# Nanobody substitutions at an interface with SecA

The target is preprotein translocase subunit SecA from Legionellaceae.

Target sequence: MNDELDSKKMNEMDILRLFYDEMVAQGVTREQVFLSIEEEAAAKLSQKIKAPVSVEDAQKLADICIANEWLERTTADPNYKYLSLTENGLQIVLVNQYT

Starting nanobody, numbered sequentially rather than by an antibody scheme: EVQLVESGGGLVQPGGSLRLSCAASGRISSLYIMAWYRQAPGKGRELVAGILNSGSTDYADSVKGRFTISRDNAKNTLYLQMNSLRPEDTAVYYCVATNRVIIGLSFDDPEFYDYWGQGTLVTVSS

In silico complex, binder last:
Amino acid sequence: MNDELDSKKMNEMDILRLFYDEMVAQGVTREQVFLSIEEEAAAKLSQKIKAPVSVEDAQKLADICIANEWLERTTADPNYKYLSLTENGLQIVLVNQYT
Amino acid sequence: EVQLVESGGGLVQPGGSLRLSCAASGRISSLYIMAWYRQAPGKGRELVAGILNSGSTDYADSVKGRFTISRDNAKNTLYLQMNSLRPEDTAVYYCVATNRVIIGLSFDDPEFYDYWGQGTLVTVSS
Repeated sequence: MNDELDSKKMNEMDILRLFYDEMVAQGVTREQVFLSIEEEAAAKLSQKIKAPVSVEDAQKLADICIANEWLERTTADPNYKYLSLTENGLQIVLVNQYT
Repeated sequence: EVQLVESGGGLVQPGGSLRLSCAASGRISSLYIMAWYRQAPGKGRELVAGILNSGSTDYADSVKGRFTISRDNAKNTLYLQMNSLRPEDTAVYYCVATNRVIIGLSFDDPEFYDYWGQGTLVTVSS
């Protein structure tokens, strides 16, 4: 495995940029884009982030984003389905979009 | 606000073919995912096939190689070509869609779909 891929560890900005990149790609607003971090998502997320992704690590980063009010849950149960980008989260991405 | 209307169901013998159509009241090009679900008597709803706005498709294992999902934006219609039909394919078939974009999700979560058609009955019997 190459060292460059391992050196690009997933971080909170990678999670938030998933929303922004998809908003641009689909031509939609943040309210129409959701994230699911469950069992079969790892390969899809790894391709989009261009870094190795474990579901457990992505969920931990999502929890950090939720605690910072950059993401929010849209379901009553505390799961990782249908996570939504908040207005604060979008502002964070826009300030840091080239990092 | 999107209405979906299925047609093309009916009675067919085992080994036969049917083509289901789903007409939409809005432009299907704006829908992120469209899919076909089915519900056999006494069973839950299950995914048959799905298609993204990109054209990528997925199929339930039970129908792979026999069914083909497609969409025609010019006719504003979703299709399901069903070949080599079996008695176990007997079900009400629903056209479903959403314009919500979900990163990291597969087609088989029925709560994902905001728009559901009324269904069309397919009966496969000799």

All structures and outcomes below are computed predictions, and none has been checked by experiment.

## Trial 1: V101→L and G104→R

With V101→L and G104→R in the binder's CDR3 loop, predicted affinity decreases sharply. In the starting design, our first parent, V101 rests against target E22, Q26 and V33 and forms backbone hydrogen bonds with target Q32 and F34. G104 grazes target S36, A41 and K44. The variant cannot be placed reliably, so crowding by the larger side chains is only a possible explanation.

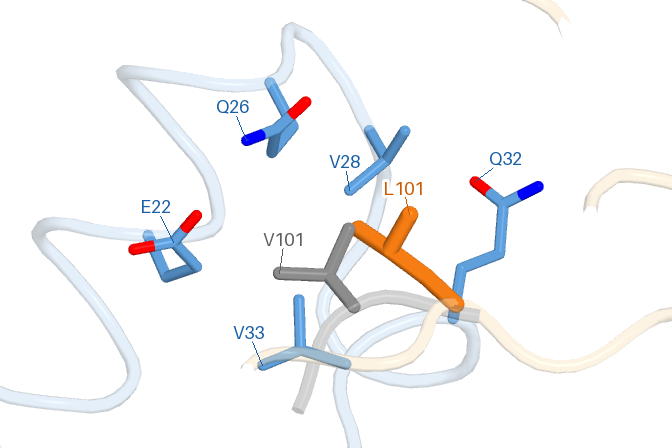
V101→L near target E22, Q26, V28, Q32 and V33, with the old side chain gray, the new one orange and target residues blue. Each close-up shows one of several predicted models, with close polar atoms joined by dashes; a bond that most other predictions lack is treated as absent in the text.

## Trial 2: D109→Q

The CDR3 substitution D109→Q underperforms the parent in silico. Aspartate forms a salt bridge with K81 and a hydrogen bond with Y82, both in a target loop. Neutral glutamine makes neither and only brushes target E38, suggesting that the charge matters. Binder I103 and L105 also lose their respective contacts with target K48 and K44.

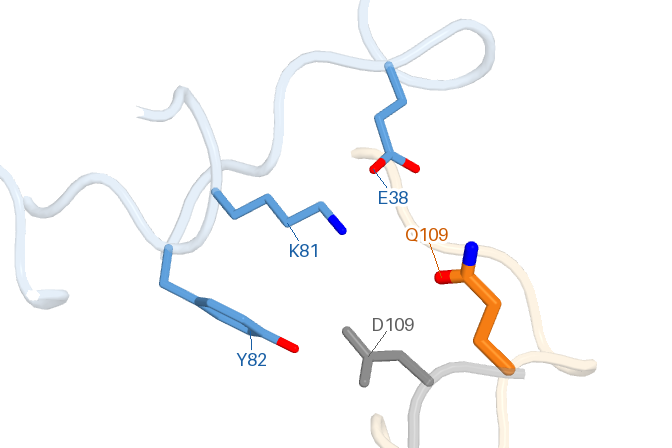
D109→Q with target E38, K81 and Y82.

## Trial 3: V101→M and F112→I

The calculation disfavors V101→M combined with F112→I, both in CDR3. Methionine keeps the backbone bonds but trades target E22 for V28, while isoleucine lies against target Y82 as phenylalanine does. Binder N53 loses its hydrogen bond to target Q26, and the target K44 and K48 contacts again disappear. The longer methionine may shift the loop, though either substitution could be responsible.

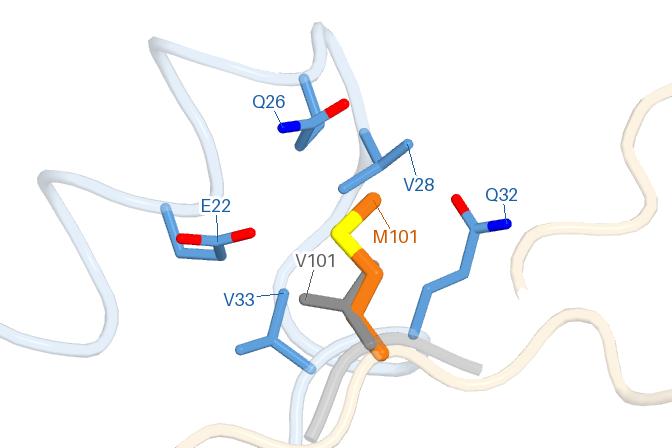
V101→M among target E22, Q26, V28, Q32 and V33.

## Trial 4: N99→D and V101→G

Pairing N99→D with V101→G in CDR3 greatly decreases predicted affinity. N99 makes only marginal contact with target Q32, whereas V101 is closely engaged. No dependable bound structure emerges. Glycine would remove valine's packing and loosen the backbone, which may explain the loss.

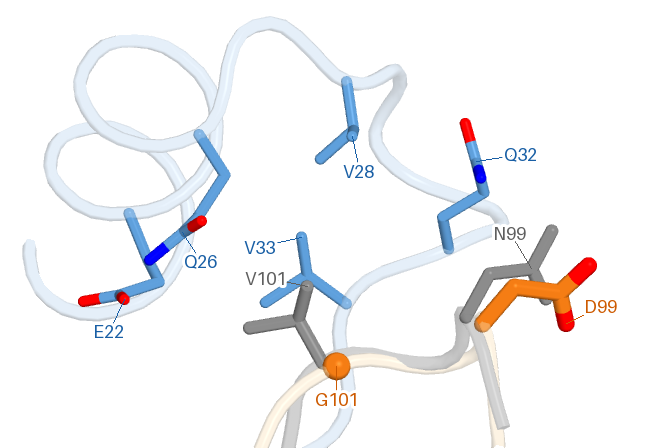
V101→G and N99→D overlaid on the parent's pose, with target E22, Q26, V28, Q32 and V33.

## Trial 5: N99→G and V101→N

N99→G with V101→N is strongly disfavored by the calculation. G99 has no lasting target contact. N101 retains the backbone bonds but loses the side-chain packing, and target Q26 loses its contacts with binder Y32 and N53. Backbone pairing alone appears insufficient here, and a polar amide is probably a poor partner for target V33.

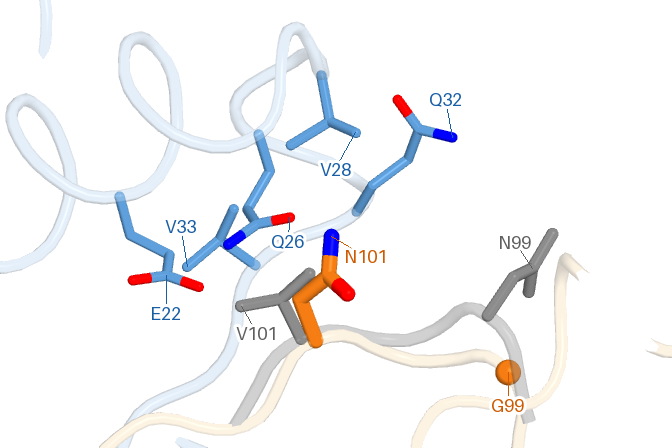
V101→N and N99→G with target E22, Q26, V28, Q32 and V33.

## Trial 6: S106→D

S106→D in CDR3 leaves predicted affinity essentially unchanged. Serine only skims target E40, and aspartate finds no steady partner, as befits a peripheral position. Binder I103 gains target F19 while the target K44 and K48 contacts lapse. The starting design remains the parent.

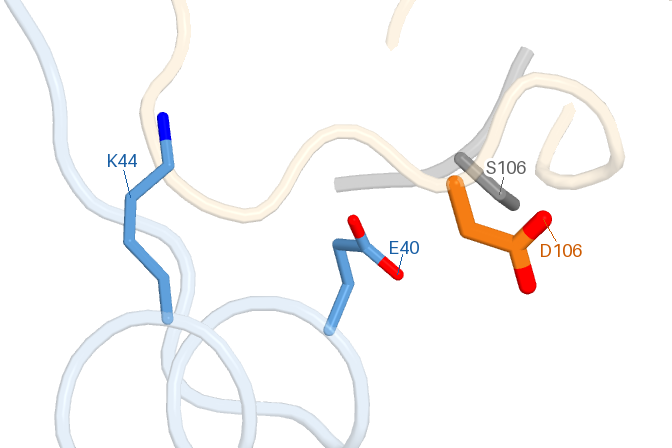
S106→D near target E40 and K44.

## Trial 7: F112→M

F112→M outperforms the parent in silico and is carried forward. Methionine preserves the packing against target Y82, and a backbone hydrogen bond to that tyrosine appears. A flexible side chain may let the main chain approach more closely than a rigid ring allows.

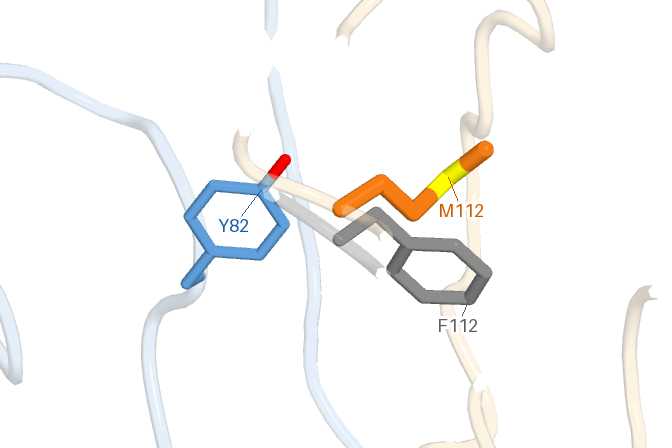
F112→M beside target Y82.

## Trial 8: N53→R and R100→N

Predicted affinity decreases with N53→R in CDR2 and R100→N in CDR3. R53 keeps a hydrogen bond to target Q26 and adds one to its backbone. However, the parent's long R100 spans target F34 and Y82, whereas asparagine reaches only F34. That loss, along with the lapse of the target K44 and K48 contacts, may outweigh the added bond.

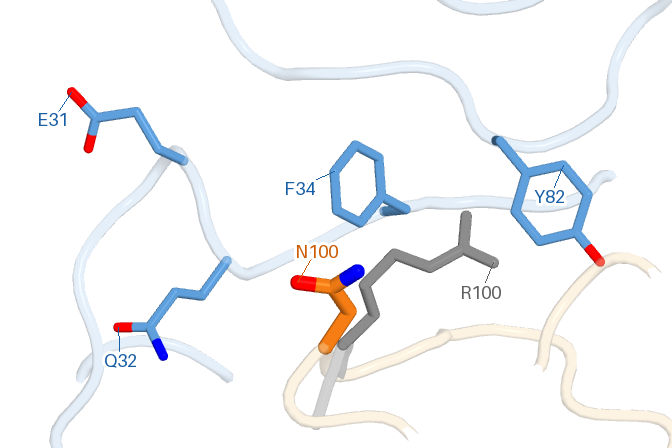
R100→N with target E31, Q32, F34 and Y82.

## Trial 9: V101→K and I103→M

The variant carrying V101→K and I103→M underperforms badly in silico. In the parent, I103 of CDR3 nestles among target L18, E22, V33 and L35, where a helix meets a strand, and its backbone pairs with target F34 and S36. The variant has no reliable placement. Lysine's charge and methionine's different shape could each disturb this largely nonpolar packing.

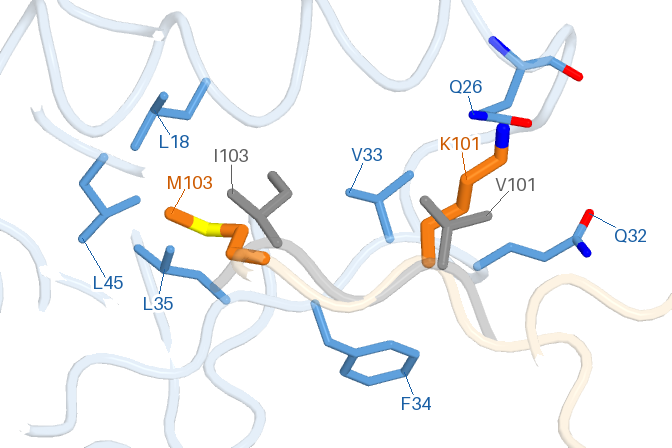
I103→M and V101→K overlaid on the parent's pose, with target residues including L18, Q26, V33 and L35.

## Trial 10: V101→I and I103→W

The calculation heavily disfavors V101→I together with I103→W. Both side chains stay hydrophobic but grow, tryptophan considerably. Without a trustworthy pose, their contacts are unknown, but the space around target V33 and L35 may be too small for the pair.

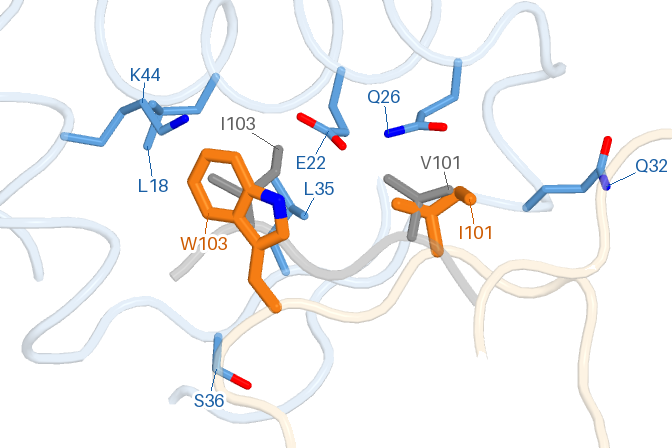
I103→W and V101→I with target residues including L18, E22, Q26 and L35.

## Trial 11: I33→A and N99→R

With I33→A in CDR1 and N99→R in CDR3, predicted affinity increases, and both substitutions join the parent. Position 33 has no steady target contact in either form, and position 99 still only grazes target Q32. The contacts do not explain the gain. Binder I103 and L105 even lose target K48 and K44, so those interactions appear dispensable.

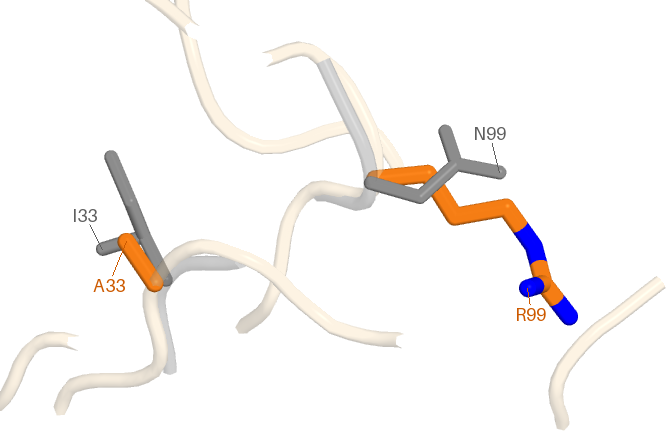
N99→R and I33→A, with no target residue near enough to be drawn.

## Trial 12: G104→K and D109→G

Introducing G104→K and D109→G causes a steep decrease in predicted affinity. Glycine at 109 removes the carboxylate that engages target K81 and Y82, while lysine at 104 adds bulk close to target S36, E40 and A41. No bound arrangement is convincing, and this trial cannot separate the two effects.

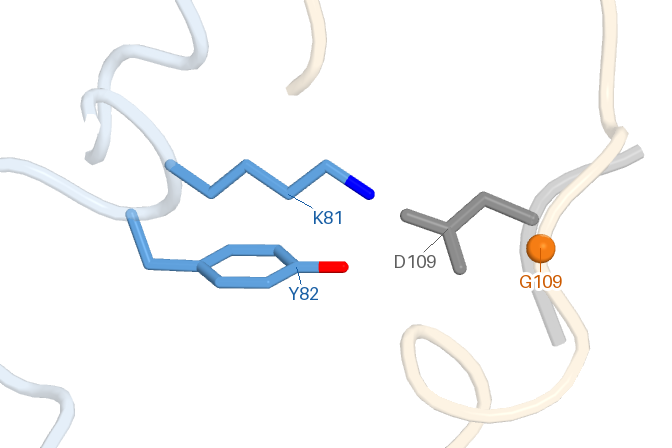
D109→G overlaid on the parent's pose, with target K81 and Y82.

## Trial 13: N53→S and D114→E

Together, N53→S and D114→E underperform the parent in silico. The shorter serine loses asparagine's hydrogen bond to target Q26, while CDR3 position 114 makes no persistent target contact with either acid. The lost bond is the likelier cause, although it is not isolated.

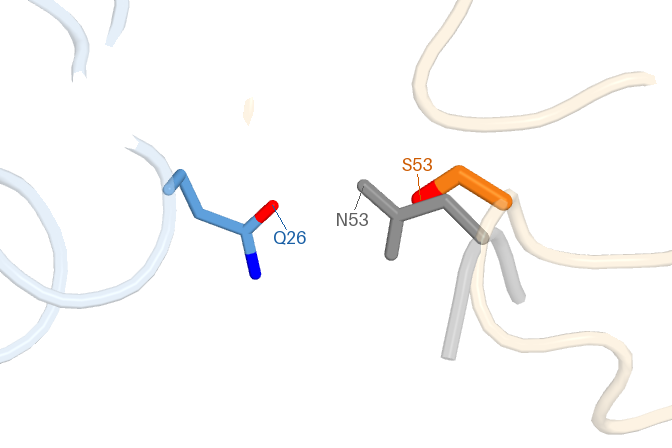
N53→S beside target Q26.

## Trial 14: D109→G

On its own, D109→G is strongly disfavored by the calculation. The salt bridge to target K81 and hydrogen bond to target Y82 vanish, as does binder M112's backbone bond to Y82. This substitution therefore suffices for a large loss without G104→K. Together with trial 2, it suggests that the carboxylate anchors this part of CDR3.

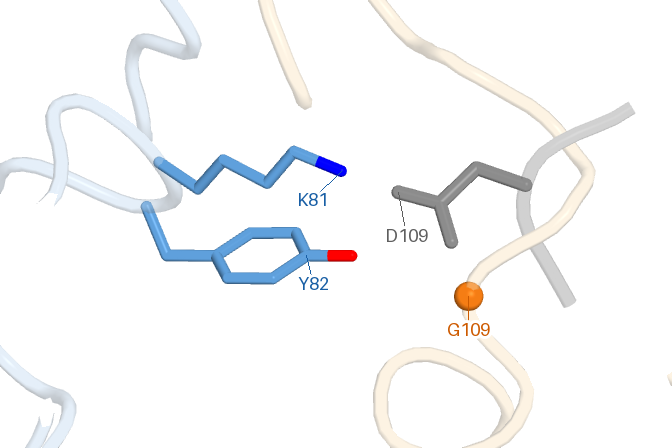
D109→G with target K81 and Y82.

## Trial 15: I102→F and I103→L

The neighboring CDR3 substitutions I102→F and I103→L decrease predicted affinity. Packing broadens: position 102 adds target F34 to its Y82 contact, and position 103 adds target F19. Yet L103 loses the backbone bond with target S36. Isoleucine's β-branching favors an extended backbone, which may matter more here than extra nonpolar contact.

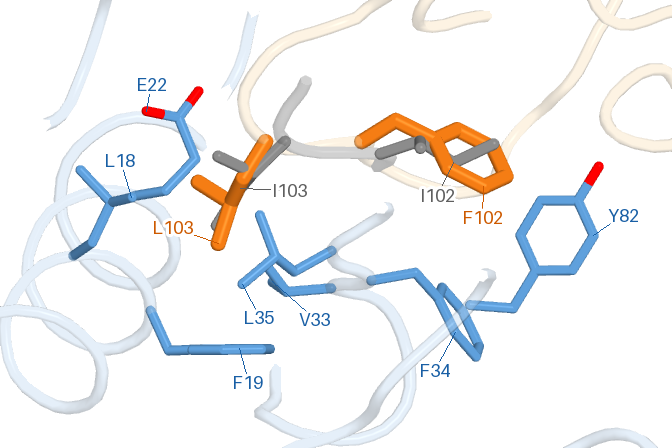
I103→L and I102→F with target L18, F19, E22, V33, F34, L35 and Y82.

## Trial 16: N53→F and I102→A

N53→F plus I102→A underperforms by a wide margin in silico. Phenylalanine cannot replace the hydrogen bond to target Q26, and binder Y32 also leaves that residue. The small alanine gives up the packing against target Y82 and scarcely reaches F34. Weakening two patches at once plausibly explains the size of the loss.

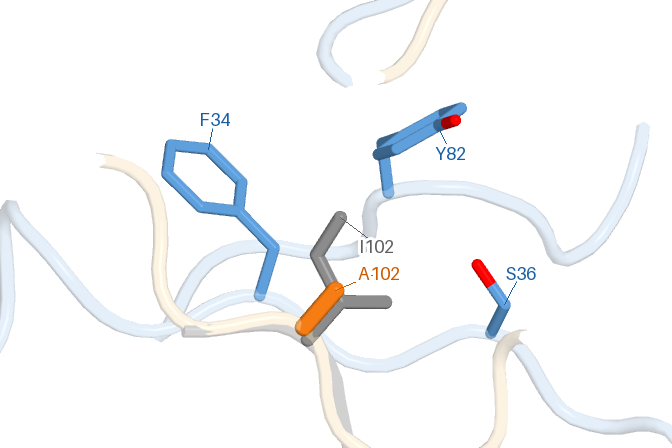
I102→A near target F34, S36 and Y82.

## Trial 17: P110→E and M112→N

The calculation favors P110→E with M112→N in CDR3, and both are kept. Asparagine retains the backbone bond to target Y82 and replaces methionine's packing with another hydrogen bond. Position 110 has no steady target contact before or after, but its neighbor E111 gains a salt bridge with target K81. Binder I103 gains packing against target K44, while D109 loses its bond to target Y82. Removing proline may let the loop rearrange, though neither substitution can be credited alone.

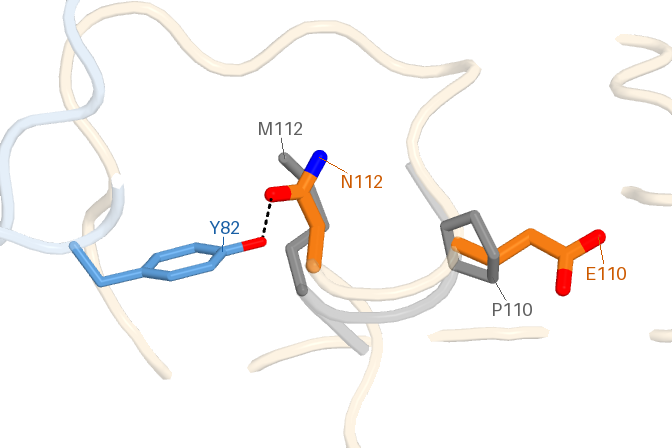
M112→N and P110→E with target Y82.

## What this target wants from a binder

The best design comes from trial 17 and carries I33→A, N99→R, P110→E and F112→N relative to the start. Its predicted affinity is far higher than the starting design's, and its interface is modelled with confidence.

Final sequence: EVQLVESGGGLVQPGGSLRLSCAASGRISSLYAMAWYRQAPGKGRELVAGILNSGSTDYADSVKGRFTISRDNAKNTLYLQMNSLRPEDTAVYYCVATRRVIIGLSFDDEENYDYWGQGTLVTVSS

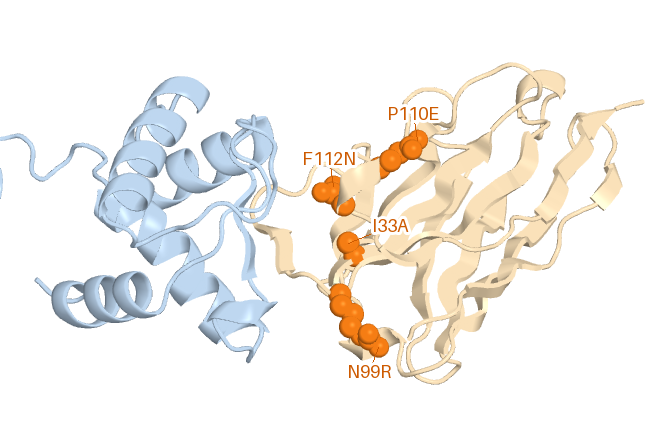
The final complex, with the target pale blue, the binder pale orange and side chains that differ from the start as orange spheres.

The predictions favor an extended CDR3 segment whose backbone pairs with target Q32, F34 and S36. Its preferred side chains are nonpolar and β-branched: V101 and I103 fit between the target's helix and strand, while I102 meets target Y82. Beside them, the long R100 covers target F34 and Y82, and binder Y32 and the polar N53 hold target Q26. The preferences at 53 and 100–103 come from paired substitutions, so individual contributions remain uncertain.

At the target's K81–Y82 loop, the predictions favor acidic and hydrogen-bonding partners. Binder D109 has the clearest support, and E111 joins it at K81. At position 112, methionine and asparagine both accompany gains, and both allow a backbone bond to target Y82. A33 with R99 is also favored, for reasons the contacts leave open.

The calculations argue against removing the charge at 109, giving up the hydrogen bond at 53, or changing the size, shape or polarity of residues 101–103. Both variants with a long basic residue in place of G104 also fare poorly, although each carries another suspect substitution.